Side-chain swaps in a minibinder against a rhodanese domain

The target is a rhodanese domain-containing protein from Batrachochytrium dendrobatidis: MSFLYAEQNELVCLLKDSSMKPGQDYMVIDVRSDDFAGGHIPGAKNIPSHQFLENLPLQVAQLKHIPKLYFHCALSQVRGPKCATRYMDALTACGEGSMQSVKVLRGGFGAWQENHKNDSDLTVDYDEKVWQLF

The starting binder has 88 residues: MSFVDSIFKEVLLEIKFKVKKGKLKDDEEIREKMFKDVVRYIDEAVDLAIDQNGGDSDDLIEKYDELLEEALANMEKKFKEFIKKIYQ

The predicted pose of the binder on its target:
Amino acid sequence: MSFLYAEQNELVCLLKDSSMKPGQDYMVIDVRSDDFAGGHIPGAKNIPSHQFLENLPLQVAQLKHIPKLYFHCALSQVRGPKCATRYMDALTACGEGSMQSVKVLRGGFGAWQENHKNDSDLTVDYDEKVWQLF
Amino acid sequence: MSFVDSIFKEVLLEIKFKVKKGKLKDDEEIREKMFKDVVRYIDEAVDLAIDQNGGDSDDLIEKYDELLEEALANMEKKFKEFIKKIYQ
């Protein structure tokens, strides 16, 4: 089963909506490792991809109750898509008829910070020096 | 931007942090890490495509070779650009 991409504005709307609670109505799963230090999306749960993939049944048990999941990494080319796909496979293997929406944030945090680095509702702990290489 | 270019950017961001933490000590270690991680990411991307296709195919094998050839052709250029930037 293939994941869908989410565009940045979909997540912007959730983050700006005070009635939507991260961990209850949606959750951002940030699978970066060492490269997490350059900033992140508020309320994101950082689970490095290798740790996420080590125990997919545990991830499903912890996350299946959240209606909307958004996976990403630095550029959403490899780690994010892999984790999203493996998570969806694990949902199917558990026999769950899930209505859970699982998407990959297009462009990852790299594209996100280009647009949202100065908005404290959308980016926290931003370090511009990290991103000046790119 | 090509898929291979985005792989280089993702790998080099990770390497930048390893260098800052003292985990990679010289240009040789950086070169080796960049090579290994770029190839690994290409392998993983193709493995994901194979899973979604329900198995291997001649088209996927050819795609893997094309991505690897592109990465190898650009490896030295990307390395030199990175080293120049992190030592300035």

The site on the target includes an acidic pair (D34, D35), a loop from C73 to V78, a helix bearing R79, P81, K82 and T85, and a hydrophobic stretch with V130, W131, L133 and F134. All structures and outcomes here are computed, and none has been tested by experiment. Each round makes one swap in the parent, the best binder so far.

Problem 1. Binder E10, in helix 1, lies against target A74 and forms a salt bridge with R79. What does E10→L do?

Solution. Predicted affinity decreases sharply, and the parent stays. The binder can no longer be placed reliably on the target, so its contacts are unknown. Losing the carboxylate is a plausible cause.

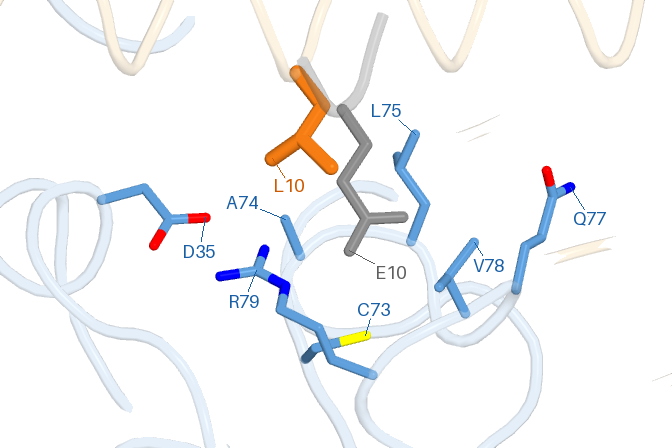
E10→L near target A74, L75 and R79, with the old side chain gray, the new one orange and target residues blue. Here and below, any dashes link polar atoms that lie close in one sampled model; the description keeps to bonds found in a majority of the models.

Problem 2. Binder K16, in helix 1, hydrogen-bonds to the backbone of target K129 and V130. How does K16→Y fare?

Solution. Computed binding goes up greatly, and this design becomes the parent. Y16 rests on target L133 and F134, suggesting that a ring suits this hydrophobic stretch. Elsewhere, binder E14 gains a hydrogen bond to target S33 and binder F82 reaches target F134, while binder S6 and L13 leave target Q77 and D35, respectively.

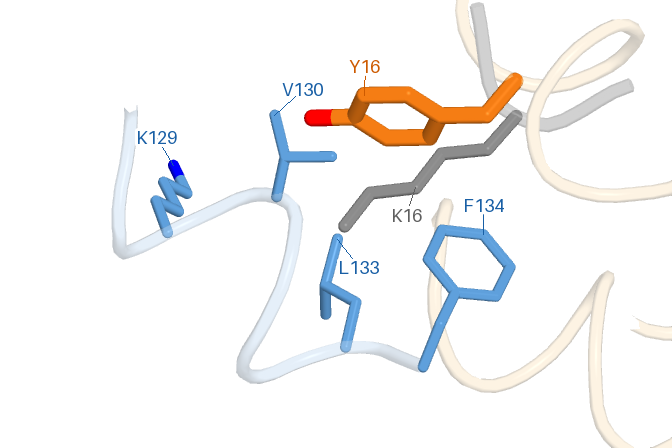
K16→Y beside target K129, V130, L133 and F134.

Problem 3. In helix 3, binder K85 donates a hydrogen bond to the backbone of target L133. What follows from K85→R?

Solution. Predicted affinity is essentially unchanged, so the parent keeps lysine. Arginine makes the same bond and also leans on target L133, so either cation appears able to do this job.

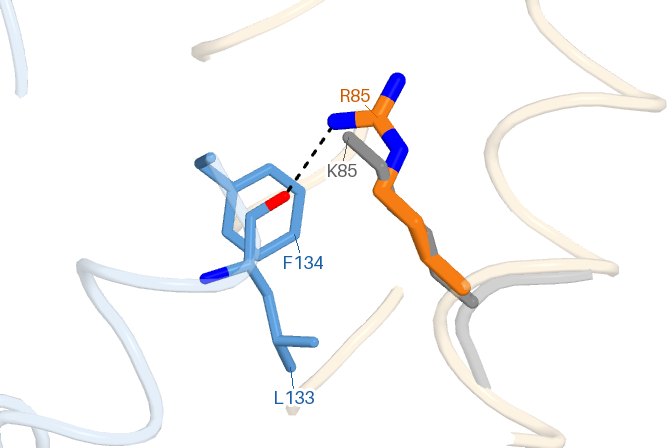
K85→R with target L133 and F134.

Problem 4. Binder L13, in helix 1, sits against target W131 and F134. What is expected of L13→W?

Solution. Computed binding holds about level, and the swap is not kept. Tryptophan retains both contacts and adds target A74, L75 and V130. Among other shifts, binder K9 loses target L75 and binder Y16 loses target F134, so gains and losses may cancel.

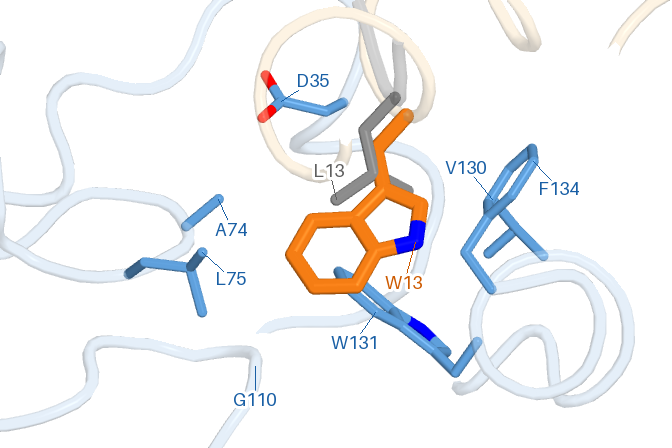
L13→W among target A74, L75, V130, W131 and F134.

Problem 5. Binder K9, in helix 1, touches target L75 and F134. Does K9→I change anything?

Solution. The swap is predicted to strengthen binding and joins Y16 in the parent. Isoleucine meets the same nonpolar partners and probably suits them better than a charged side chain. Next door, binder E10 gains a hydrogen bond to the backbone of target L75, though binder Y16 slips off target F134.

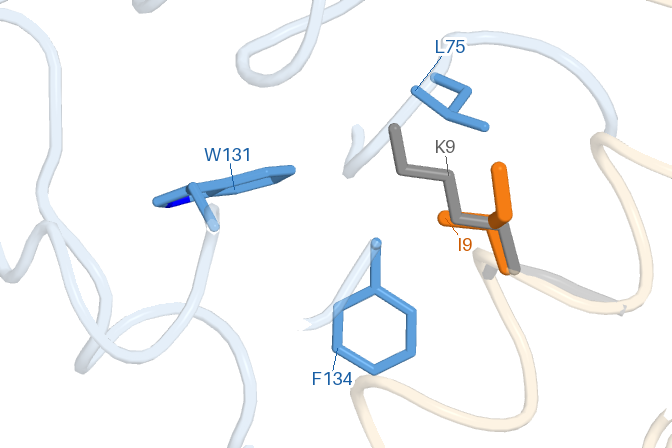
K9→I with target L75, W131 and F134.

Problem 6. In helix 2, binder L48 contacts target P81 and T85. What happens with L48→F?

Solution. This is computed to be unfavorable and is dropped. The ring touches target T85 but not P81, and distant contacts disappear, including the bond from binder E10 to the backbone of target Q77. The extra bulk may nudge the whole binder out of position.

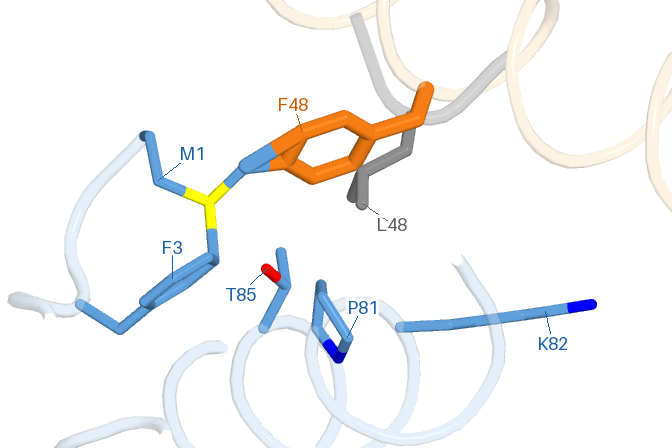
L48→F near target P81, K82 and T85.

Problem 7. Binder L13 still rests on target W131 and F134. How does its isomer compare, in L13→I?

Solution. Predicted affinity decreases, and leucine stays. Isoleucine keeps those partners and also meets target D35. Nonpolar atoms beside that carboxylate may be costly, and branching at the beta carbon generally suits a helix less well.

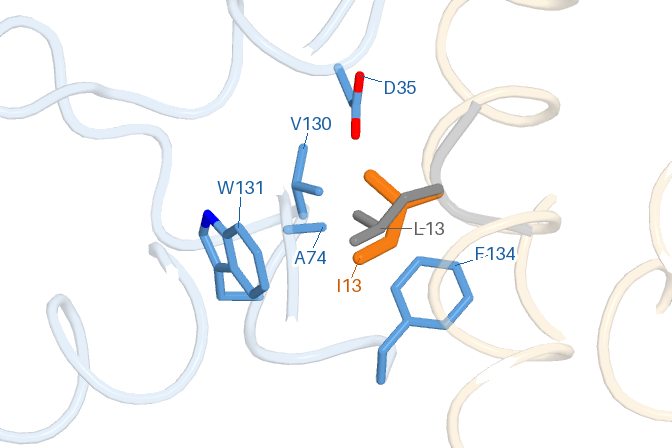
L13→I beside target D35, W131 and F134.

Problem 8. Binder E10 now touches target A74 and L75, hydrogen-bonds to the backbone of L75, S76 and Q77, and pairs with the charge of R79. What does E10→F do?

Solution. Computed binding goes down steeply, leaving the parent in place. Phenylalanine contacts only target R79, and binder E14 no longer lies against that arginine. The likely problem is that a phenyl ring cannot replace the carboxylate's hydrogen bonds to the loop.

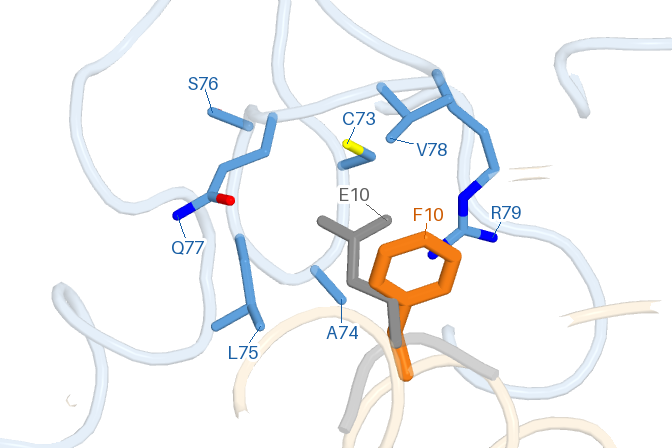
E10→F at target residues C73 to R79.

Problem 9. Binder F17, in helix 1, covers target D34, D35, A37 and V130. What is the effect of F17→R?

Solution. It is expected to hurt badly and is discarded. Arginine hydrogen-bonds to the backbone of target S33 and F36 and touches D34 and F36, but gives up D35, A37 and V130. Binder E14 also loses its bond to target S33. Despite the nearby acids, this spot seems to prefer a broad nonpolar face.

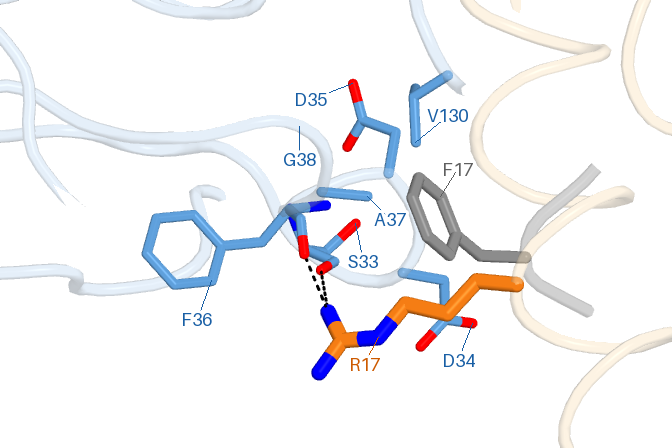
F17→R with target S33 to G38 and V130.

Problem 10. Binder L12, in helix 1, touches target F134. How does L12→Y turn out?

Solution. The swap is predicted to weaken binding and is not carried forward. Tyrosine still touches target F134, while binder E10 loses its bond to the backbone of target Q77. The local contacts offer no clear explanation.

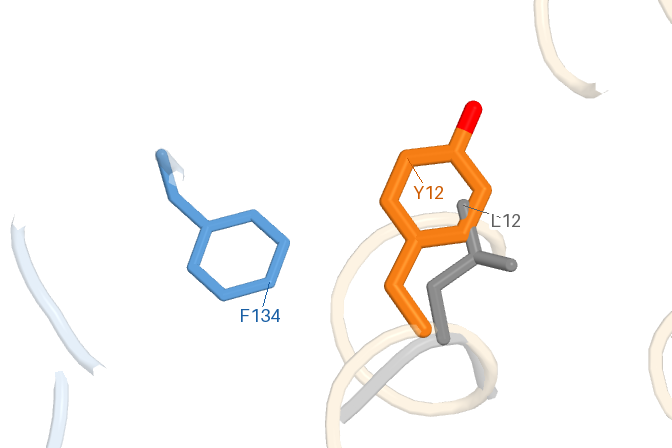
L12→Y next to target F134.

Problem 11. Binder E10 holds the target backbone from L75 to Q77, touches A74 and forms a salt bridge with R79. What comes of E10→I?

Solution. Predicted affinity decreases greatly, so glutamate remains. Isoleucine reaches only target L75, and that nonpolar contact apparently cannot repay the lost polar network.

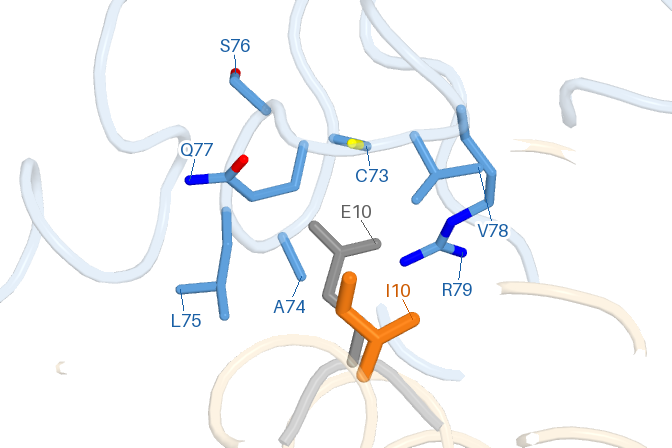
E10→I alongside target C73 to R79.

Problem 12. With binder E10 again bonded to the target loop and paired with R79, how does E10→W fare?

Solution. It is computed to be strongly unfavorable, and the parent stands. Tryptophan lies on target V78 and R79 without bonding to the loop, and binder E44 loses its salt bridge to target K82. Hydrophobic residues of quite different shapes all fare poorly here, which points to the missing carboxylate.

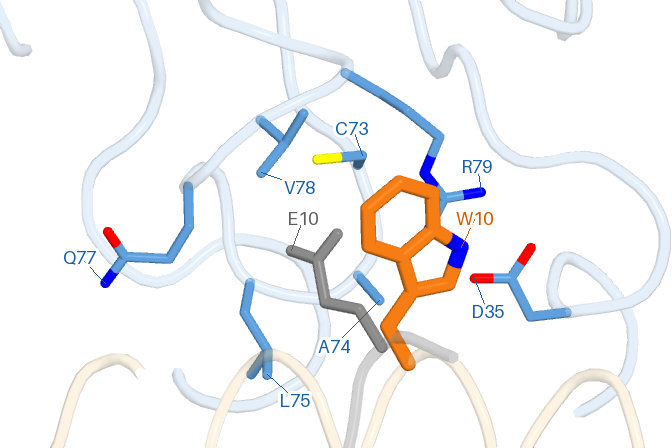
E10→W near target A74, L75, Q77, V78 and R79.

Problem 13. Binder L13 has target W131 and F134 as its partners. What does L13→F bring?

Solution. Computed binding goes down by a wide margin, and the swap is set aside. Phenylalanine keeps those partners and adds target D35 and V130, while binder L12 loses target F134. Size alone is a poor explanation, since tryptophan is tolerated in round 4, albeit in an earlier parent. Both unfavorable replacements touch target D35 and tryptophan does not, so crowding that acid may matter.

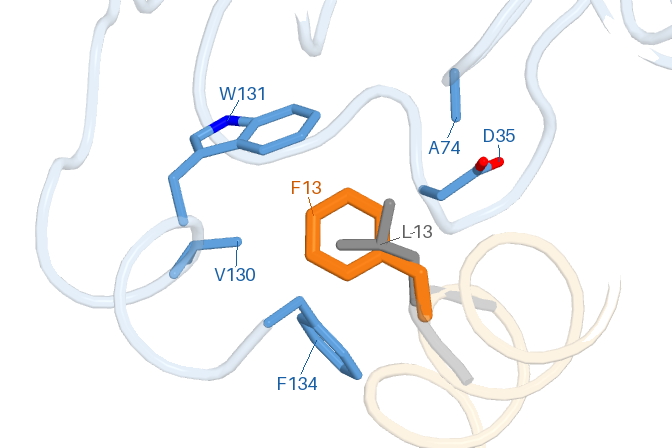
L13→F among target D35, V130, W131 and F134.

Problem 14. Binder K21, near the end of helix 1, forms a salt bridge with target D34. What happens with K21→Y?

Solution. Predicted affinity stays about the same, and so the parent is retained. Tyrosine rests against target D34. The salt bridge may be dispensable because binder K18 also pairs with that acid.

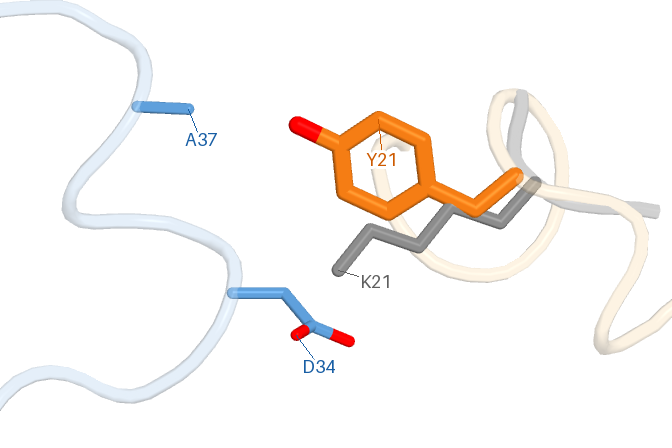
K21→Y with target D34 and A37.

Problem 15. Binder L48 sits on target P81 and T85. What is expected of L48→T?

Solution. The swap is expected to help and enters the parent. Threonine keeps both contacts and adds target K82. Binder I7, E44 and D51 settle against target V78, K82 and T85, respectively, although binder E10 loses its salt bridge to target R79. Taken with round 6, this suggests that a smaller residue lets helix 2 sit closer.

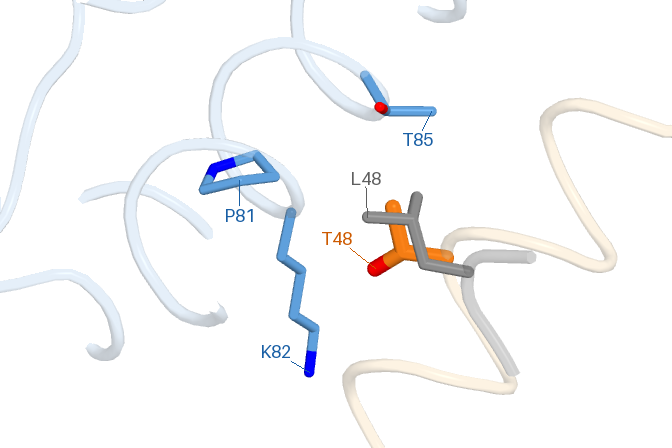
L48→T beside target P81, K82 and T85.

Problem 16. Binder K18, in helix 1, makes a salt bridge with target D34. What does K18→A do?

Solution. It is predicted to weaken binding severely, and lysine stays. Alanine makes no lasting contact with the target. Binder E14 also stops resting on target D35 and R79, and binder E10 loses its bond to target Q77, so the salt bridge may steady much of helix 1.

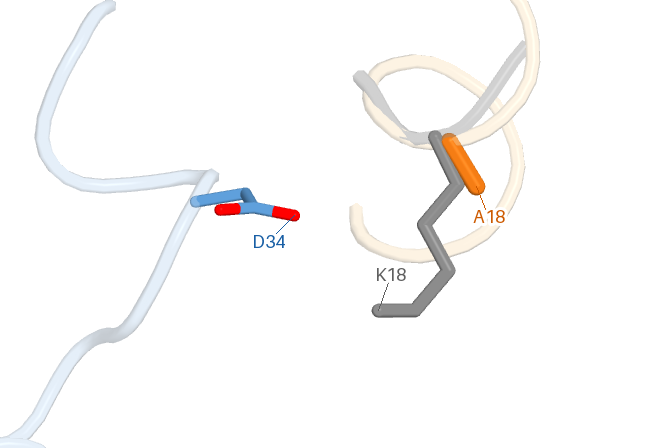
K18→A near target D34.

The best design overall carries K9→I, K16→Y and L48→T. Its interface is modelled with confidence, and its predicted binding is far stronger than that of the start: MSFVDSIFIEVLLEIYFKVKKGKLKDDEEIREKMFKDVVRYIDEAVDTAIDQNGGDSDDLIEKYDELLEEALANMEKKFKEFIKKIYQ

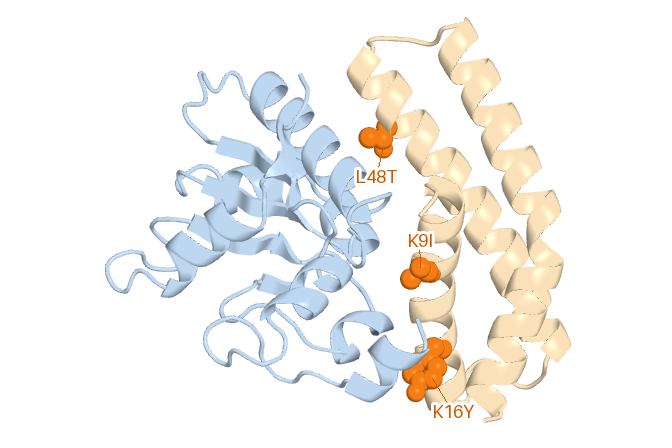
The final complex, with the target pale blue, the binder pale orange and side chains that differ from the start as orange spheres.

The predictions favor a binder whose helix 1 carries most of the interface. Its polar anchors are E10, which bonds to the target backbone from L75 to Q77, and K18, which pairs with target D34. The backbone bonds of binder E10 seem more important than its salt bridge, which the best design lacks. Binder E14 links target S33 and R79, though no swap tests it.

Around these anchors, the predictions favor nonpolar binder residues facing the target's hydrophobic stretch: isoleucine at 9, leucine at 12 and 13, tyrosine at 16 and phenylalanine at 17. In helix 2, they favor a compact threonine at 48 against target P81, K82 and T85. Binder positions 21 and 85 tolerate the swaps tried, without predicted gain.

The choices to avoid in the binder are hydrophobic residues at 10, tyrosine at 12, isoleucine or phenylalanine at 13, arginine at 17, alanine at 18 and a bulky ring at 48. As position 13 shows, touching more of the target does not by itself raise predicted affinity.